# Fitting a nanobody to an ABM domain-containing protein

The site on this ABM domain-containing protein, from an Acidimicrobiaceae bacterium, poses a problem of mixed chemistry. Glutamates and lysines share the surface with small polar residues and exposed hydrophobic side chains. A binder has to cover the greasy parts without stripping water from charges that it cannot pair. The binder here is a nanobody (VHH). All structures and outcomes are computed rather than measured, so every binding effect is a prediction.

Target sequence: MTKKIRFWAEYDVKPGCIDQLREVVQQQSRWAEDGEPGSLAMNWYLSPDGSRLYTFATEEDMDATWFHSKRWSENPFAEPFGELVETRRMCMYGPIDDKYKELMSKAGIEIEYFEWLTGFDRQTN

Starting nanobody: QVQLVESGGGLVQAEGSLRLSCLVSGDSYGFFFMGWYRQAPGKQREFVARISLLEFPRYADSVRGRFTISKDNSKKTLYLQMGSLQPEDTAVYYCRLIFNGAYWGQGTQVTVSS

In silico complex, binder last:
């Protein structure tokens, strides 16, 4: 029983772009950390040869997911990021509301959705 | 593969109006930002307007209040309604899509005569 929403995306990285990619992704991560308190985690991972980029992120709940999506509609780093990568796959995990799914579908954004089956998150005091 | 095709450019008198269209075609989709840029002769390409996934528009200061960006997701089309046109708006206007890579259209010429 979790309200958390998780996001996973996979990108191909354009050749010769690793230094620029590191800088832009660091800027995006700090921008989210500074302004999105409901975004509990956002981590980016690069393959050893630098050709594939992955992100795993966790939103506190669906309200935090809407806040993140709305705020990221004004992301100042979206253009420099988009010039460095191509998105291969996007997945969302958890109790995503139908209004959100409909918005993404109508916008032509392909997302694979997965319902929570079981699991736990350890709490830290 | 995504292709962007602009249309609606042309010659118009100062204070006139034009509506540009940008059709997104291909099998791929999923765009986070769509926008318009322009390039006047001898100048670098500059930002005009963009609209986000949640349809939040942003405008360059030089066009705020005169231009309106919108999109129709069912037609996969981005629009730029340009009003109160001035000779300084003369440029090639380019559609841009950012999400699954960055894509540019081929451009459509807008010429505003005095």
């Amino acid at each position: 029983m979790t309200k958390k929403i998780r996001f996973w995306a996979e990108y191909d990285v354009k050749p010769g772009c690793i230094d620029q990619l590191r800088e832009v992704v660091q800027q995006q991560s700090r921008w989210a950390e500074d302004g999105e308190p409901g975004s509990l985690a956002m981590n980016w991972y690069l393959s050893p040869d630098g050709s594939r980029l992955y992100t795993f992120a966790t939103e506190e709940d669906m309200d935090a997911t809407w806040f993140h999506s709305k705020r990221w509609s004004e992301n100042p780093f979206a253009e420099p990021f988009g010039e460095l990568v191509e998105t291969r796959r996007m997945c969302m995990y958890g109790p995503i509301d139908d209004k959100y799914k409909e918005l993404m579908s109508k916008a032509g954004i392909e997302i694979e959705y997965f319902e929570w089956l079981t699991g736990f998150d350890r709490q830290t005091n | 593969q995504v292709q962007l095709v602009e249309s609606g450019g042309g010659l118009v008198q100062a204070e006139g109006s034009l509506r540009l269209s940008c059709l997104v075609s291909g099998d791929s989709y999923g765009f986070f930002f769509m926008g318009w840029y322009r390039q006047a002769p001898g100048k670098q390409r500059e930002f005009v307007a963009r609209i986000s996934l949640l349809e939040f528009p942003r405008y360059a200061d030089s066009v705020r209040g005169r231009f309106t960006i919108s999109k129709d997701n069912s037609k996969k089309t981005l629009y730029l309604q340009m009003g109160s046109l001035q000779p300084e708006d003369t440029a090639v206007y380019y559609c841009r899509l950012i999400f699954n890579g960055a894509y540019w259209g081929q451009g459509t010429q807008v010429t505003v005569s005095s």

Numbering runs sequentially along each chain and follows no antibody scheme. Target residues are labelled as such, and all others belong to the nanobody. Each variant makes one swap in the template, meaning the best design so far.

In the starting model, CDR1 and CDR2 meet the helical stretch around target Ser73 and reach the loop at target Gly108 and Ile109. In CDR3, Arg96 forms salt bridges with target Glu79 and Glu83.

## CDR1 and CDR2 along the helices and loop

Variant p.Glu55Ile replaces an acid in CDR2 that has no stable contact with the target. Compared with the template, the swap is predicted to reduce affinity. The model finds no reliable placement for this nanobody, and the starting contacts do not explain the loss. The starting design remains the template.

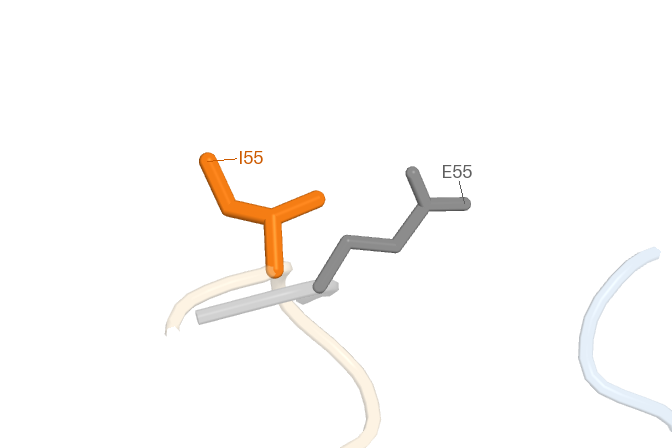
The p.Glu55Ile swap, with the old side chain gray and the new one orange; target residues, blue in the close-ups, are too distant to be drawn here. In every panel, a dashed line is a polar contact in that particular model; the text goes by what most predictions agree on, which may be fewer bonds.

In CDR1, p.Phe33Gly removes a ring that rests against target Ser73, Glu74, Asn75 and Ala78. This variant should, by prediction, bind less tightly than the template. No dependable complex emerges. Glycine has no side chain to cover that surface, and it may also make the loop floppier.

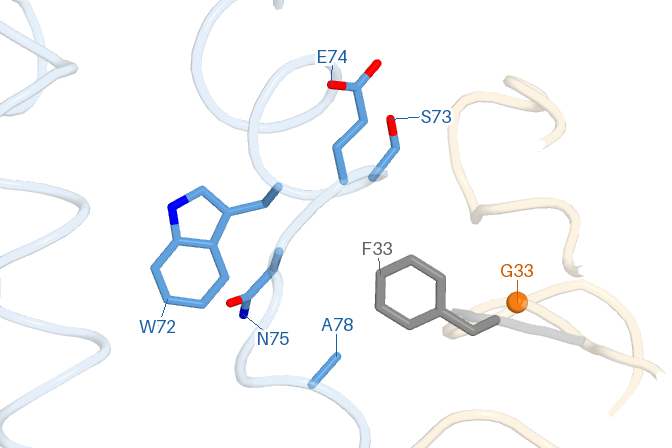
The p.Phe33Gly variant laid onto the template's pose, beside target Trp72, Ser73, Glu74, Asn75 and Ala78.

Variant p.Ser52Glu changes a small CDR2 residue that sits against target Ser73 and hydrogen-bonds to it. Predicted affinity versus the template is lower. The binding geometry becomes uncertain, but a plausible cause is the cost of bringing a carboxylate into the interface near target Glu74.

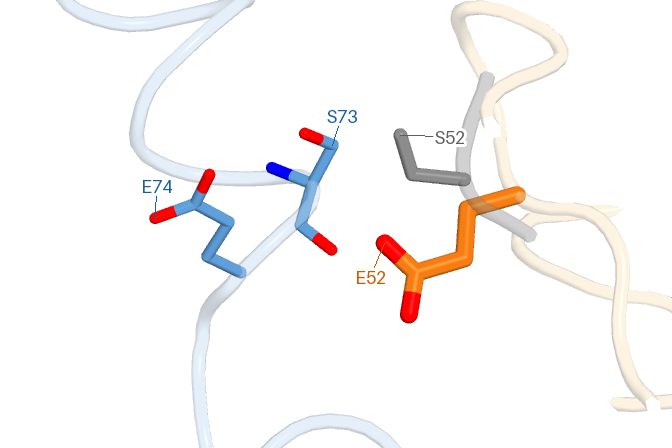
The p.Ser52Glu swap beside target Ser73 and Glu74.

Variant p.Gly30Leu adds a side chain where the CDR1 backbone hydrogen-bonds to the backbone of target Gly108. Computed affinity after the swap stands below that of the template. The variant cannot be docked with confidence. Glycine may permit a backbone shape or a close approach that larger residues hinder.

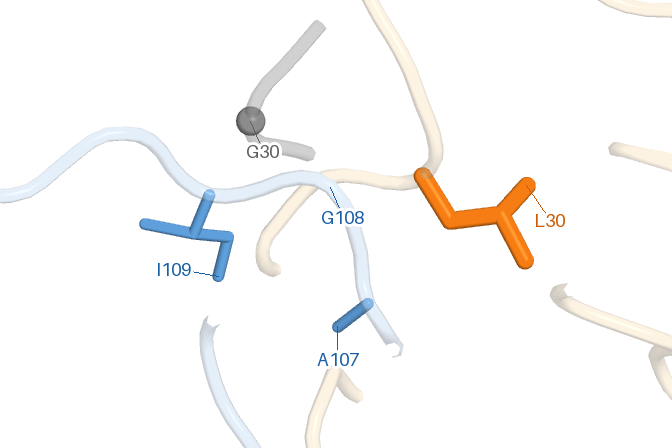
The p.Gly30Leu variant laid onto the template's pose, with target Ala107, Gly108 and Ile109.

In CDR2, p.Arg50Tyr replaces an arginine that only grazes target Glu74 and Asn75. Checked in silico, it looks like a downgrade, and the template is unchanged. There is no trustworthy pose to inspect. Losing a positive charge near an acidic surface could matter even where direct contact is slight.

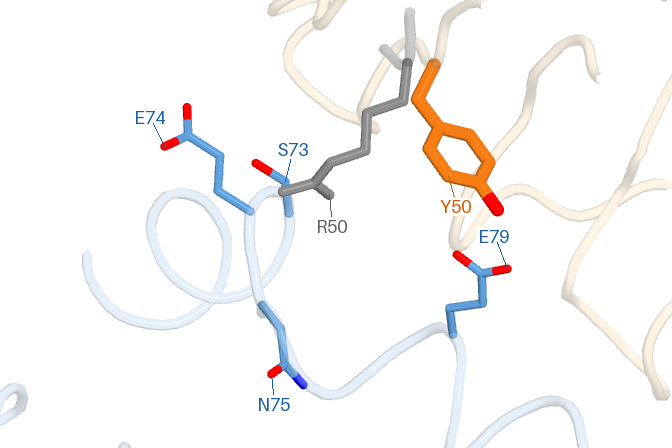
The p.Arg50Tyr swap with target Ser73, Glu74, Asn75 and Glu79.

Variant p.Ser52Phe trades the serine, and its hydrogen bond to target Ser73, for an aromatic ring. Compared with the template, it is predicted to enhance affinity, and it becomes the new template. Phe52 lies against target Ser69, Trp72 and Ser73, and the nanobody shifts its pose.

Elsewhere, Phe32 reaches target Met90 as Phe99 leaves it, Leu54 moves from target Lys70 to target Ala107, and Arg50 hydrogen-bonds to the backbone of target Ser73. Broad cover across a helical turn probably outweighs the lost serine bond, though the rearranged contacts may contribute too.

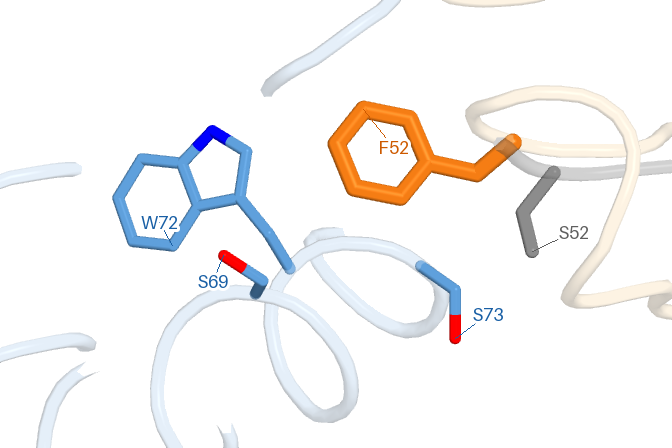
The p.Ser52Phe swap with target Ser69, Trp72 and Ser73.

## CDR2 and the helix around target Ser73

Variant p.Phe52Ile puts a branched aliphatic group in place of the ring lying on target Ser69, Trp72 and Ser73. It is expected to bind far less tightly than the template. No convincing bound arrangement is found. Hydrophobicity alone seems insufficient here, since isoleucine lacks the reach and flat face of phenylalanine.

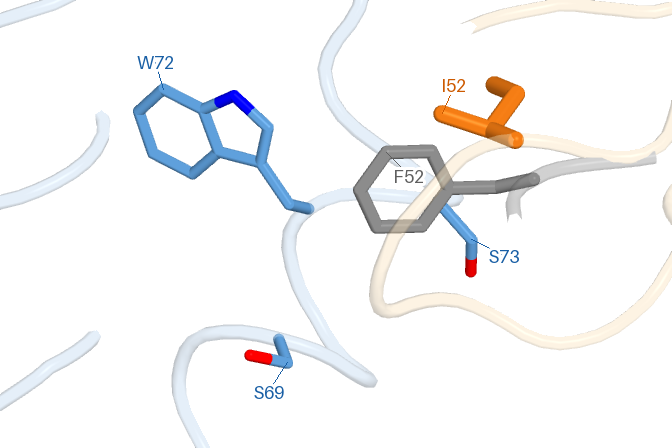
The p.Phe52Ile variant laid onto the template's pose, with target Ser69, Trp72 and Ser73.

Variant p.Phe56Pro alters another CDR2 ring, which in this template leans on target Lys70 and Ser73. Modelled affinity versus the template is far lower. The complex has no well-defined geometry. Proline removes the aromatic surface and restricts the backbone, and either change could be responsible.

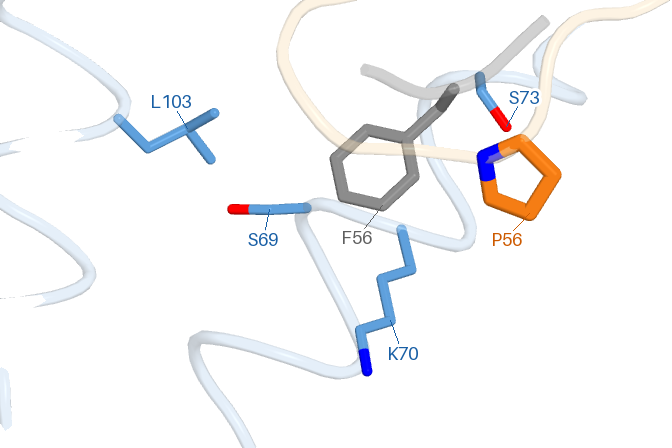
The p.Phe56Pro variant laid onto the template's pose, with target Ser69, Lys70, Ser73 and Leu103.

With p.Phe56Thr, a small polar residue replaces the same ring on target Lys70 and Ser73. Predicted affinity stands below that of the template. Thr56 makes no lasting contact, although Arg58 now meets target Glu74 and Ala102 gains a backbone hydrogen bond with target Gly82. These additions apparently do not repay the lost packing.

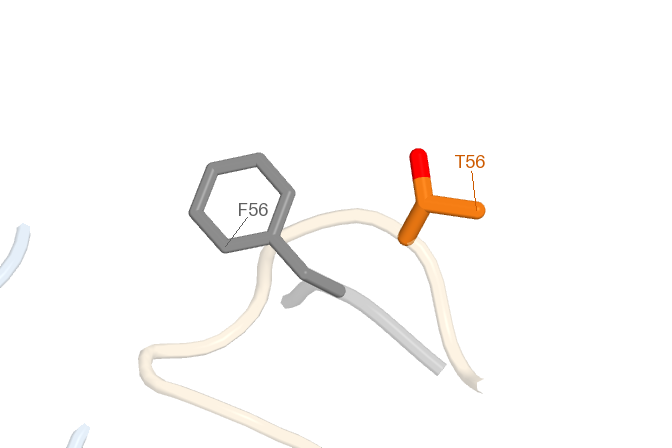
The p.Phe56Thr swap, with the template laid onto the variant's pose and no target residue near enough to draw.

Variant p.Phe56Val offers target Lys70 and Ser73 a small hydrophobic side chain instead of the ring. In silico, this looks like a large downgrade, so Phe56 stays. The model cannot settle on a placement. Proline, threonine and valine are all much shorter than phenylalanine, which suggests that this position needs reach and surface area.

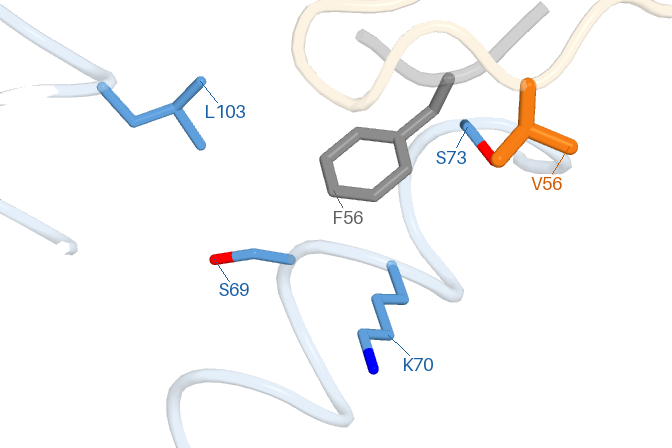
The p.Phe56Val swap with target Ser69, Lys70, Ser73 and Leu103.

Variant p.Arg58Asn shortens and neutralizes a CDR2 residue. Arg58 forms a salt bridge with target Glu74 in the starting design, but in the current template it only brushes target Ser73 and Glu74. The swap is predicted to enhance affinity over the template, and it is carried forward.

Asn58 fits against both of those target residues. Phe33 and Phe56 lose contact with target Ser73, while Phe33 gains target Trp72 and Phe56 gains target Trp66 and Leu103. The compact amide may let the neighbouring rings settle onto more hydrophobic partners, at little cost once the salt bridge is already gone.

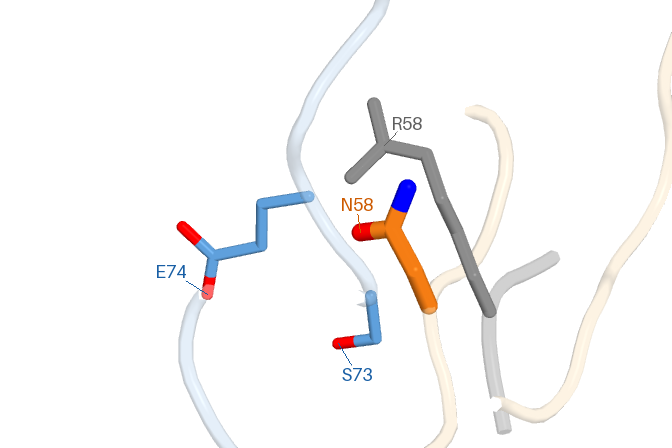
The p.Arg58Asn swap beside target Ser73 and Glu74.

## Around target Met90, Leu103 and Ile109

In CDR3, p.Phe99Gln replaces a ring that now rests on target Ile109. By prediction, the variant should bind less tightly than the template. Gln99 only skims target Gly82 and Val85, while framework Asn73 gains a hydrogen bond to the backbone of target Lys106. The likely cost is the loss of hydrophobic cover over target Ile109.

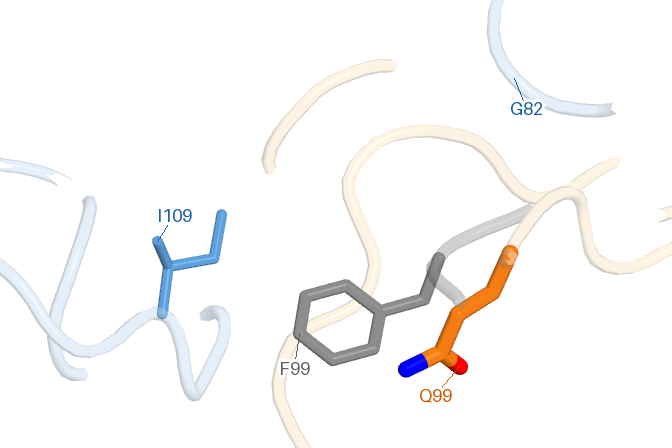
The p.Phe99Gln swap with target Gly82 and Ile109.

Variant p.Glu55Ile repeats an earlier swap in a different setting, since Glu55 now lies against target Leu103. Computed affinity versus the template is lower. Ile55 keeps that contact, but Phe56 loses target Leu103 and Phe99 loses target Ile109. Phe33 gains target Ser73, and Leu54 gains target Lys106. As the swap loses in both settings, branching close to the backbone may distort CDR2, or this position may favor a side chain that tolerates water.

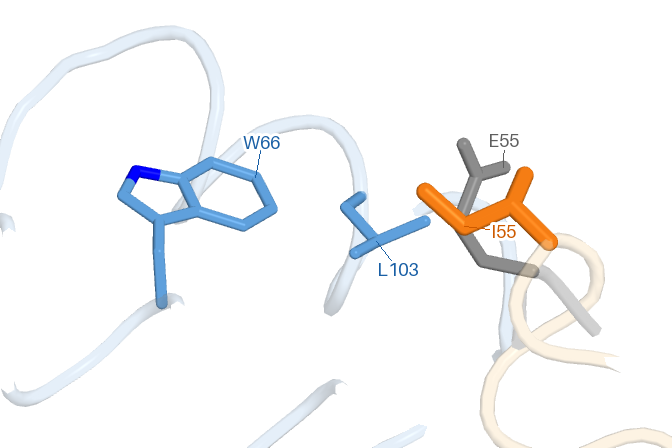
The p.Glu55Ile swap with target Trp66 and Leu103.

In CDR1, p.Phe32Gln puts an amide in place of the ring covering target Met90 and Ile109. Predicted affinity afterwards stands far below that of the template. Gln32 hardly reaches either residue. Arg50 loses its hydrogen bond to the backbone of target Ser73 and its packing against target Glu79, and Asn58 parts from target Ser73. Phe33 gains target Ser73 and nanobody Asn73 bonds to the backbone of target Lys106, evidently without compensating. The ring probably serves as a hydrophobic anchor that also positions CDR2.

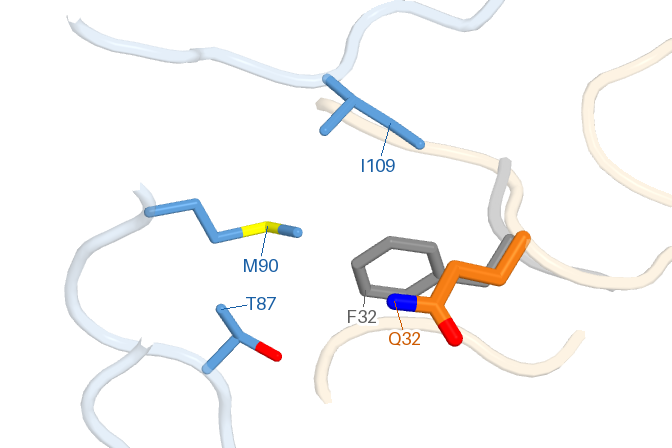
The p.Phe32Gln swap with target Thr87, Met90 and Ile109.

## CDR3, CDR1 and the acidic helix with its neighbours

Variant p.Ala102Gly removes a CDR3 methyl group that touches target Glu83. Checked in silico, it looks like an upgrade, and it becomes the template. Gly102 itself makes only faint contact with target Glu83, but neighbouring Gly101 gains a backbone-to-backbone hydrogen bond with target Gly82, and Leu53 gains target Ala107. The extra backbone freedom probably lets CDR3 lie more favorably against the helix.

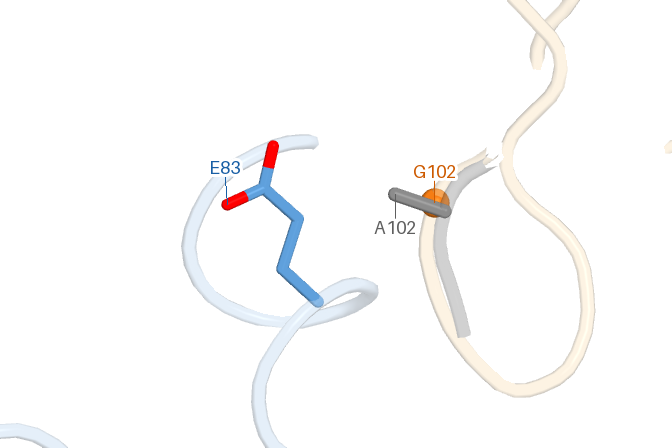
The p.Ala102Gly swap beside target Glu83.

Variant p.Phe32Tyr adds a hydroxyl to the ring on target Met90 and Ile109. Compared with the template, it is predicted to roughly preserve affinity, and Phe32 is retained. Tyr32 keeps both contacts and adds a hydrogen bond to target Thr87. That bond may only repay the cost of taking the hydroxyl out of water. Set beside the glutamine result, this points to the ring as the useful feature.

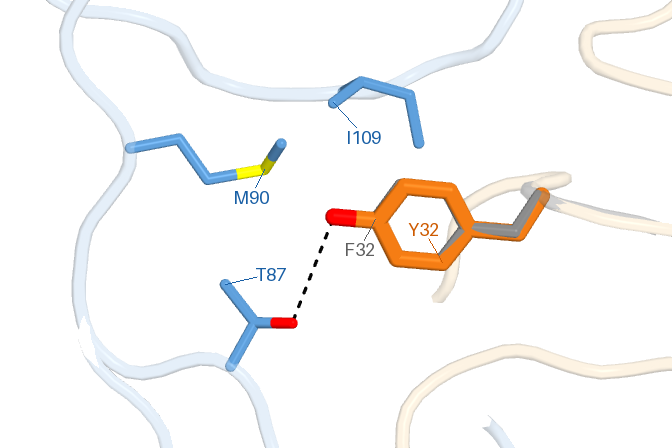
The p.Phe32Tyr swap with target Thr87, Met90 and Ile109.

Variant p.Gly30Glu places an acid where glycine now lightly touches target Ala107, Gly108 and Ile109. It is expected to bind less tightly than the template. Glu30 finds no steady partner. Phe31 loses its backbone hydrogen bond with target Ala107, Phe32 loses target Met90, and Phe33 loses target Glu79. In exchange, Tyr37 packs against target Glu79, Leu53 meets target Ile109, and Arg50 bonds to the backbone of target Asn75. As with leucine, a side chain here seems to disturb the seating of CDR1.

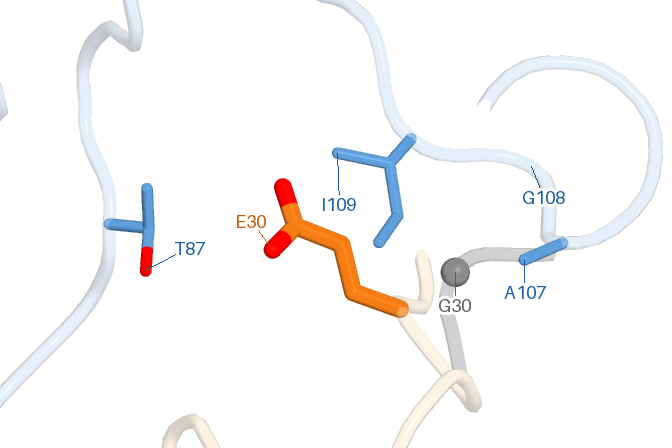
The p.Gly30Glu swap with target Thr87, Ala107, Gly108 and Ile109.

In CDR3, p.Ile98Phe enlarges a side chain nestled against target Glu79, Gly82 and Glu83. Predicted affinity versus the template is far lower. Of those contacts, Phe98 keeps only target Glu79. Phe33 and Arg50 both lose their packing on that glutamate, and the salt bridge from Arg50 goes too. Tyr29 gains contacts with target Thr87 and Met90 and a hydrogen bond to the backbone of target Glu110. The ring is probably too bulky for this spot and levers nearby residues off the acidic helix.

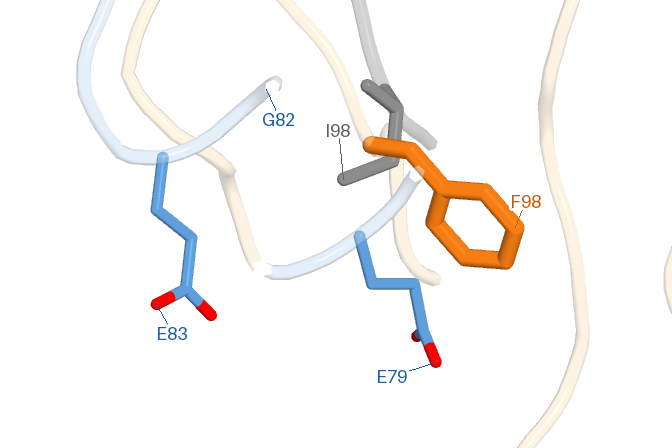
The p.Ile98Phe swap with target Glu79, Gly82 and Glu83.

## The whole interface

The best design overall is p.Ser52Phe + p.Arg58Asn + p.Ala102Gly. It is predicted to bind far better than the starting nanobody, and its interface is modelled with moderate confidence.

Final nanobody: QVQLVESGGGLVQAEGSLRLSCLVSGDSYGFFFMGWYRQAPGKQREFVARIFLLEFPNYADSVRGRFTISKDNSKKTLYLQMGSLQPEDTAVYYCRLIFNGGYWGQGTQVTVSS

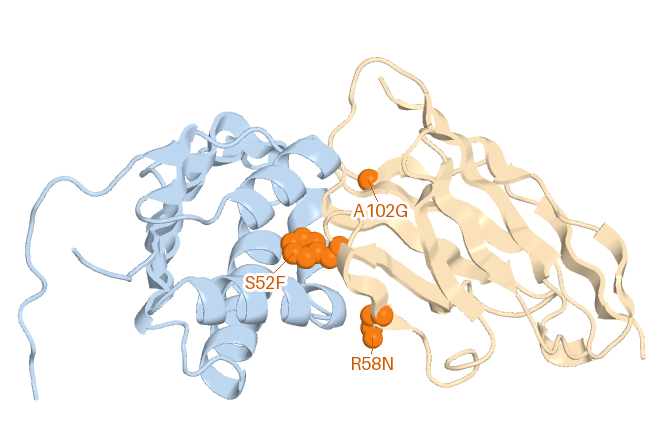
The final complex, with the target pale blue, the nanobody pale orange and the side chains that differ from the start as orange spheres.

The predictions favor aromatic cover over two parts of this target. Phe33, Phe52 and Phe56 spread along the largely helical surface from target Trp66 to Glu79. Phe32 and Phe99 cover target Ile109, with Phe32 also reaching target Met90, and tyrosine serves about equally at position 32. Every non-aromatic replacement tried at these positions lowers predicted affinity.

At the acidic helix, the favored model pairs Arg50 with target Glu79 and Arg96 with target Glu79 and Glu83, while Tyr37 hydrogen-bonds to target Glu79. The roles of Arg96 and Tyr37 rest on modelled contacts alone, as neither is swapped. Other positions favor compact side chains: isoleucine over phenylalanine at 98, asparagine over arginine at 58 with Phe52 in place, and glycine at 30 and 102, each next to a residue that hydrogen-bonds to the target's backbone.

The predictions argue against an acid at 52, tyrosine at 50, isoleucine at 55, added bulk at 30 or 98, and shrinking the interface rings. They favor a binder that lays flat rings over the helix and hydrophobic patch, keeps positive charge beside target Glu79 and Glu83, and leaves its loops free to approach closely.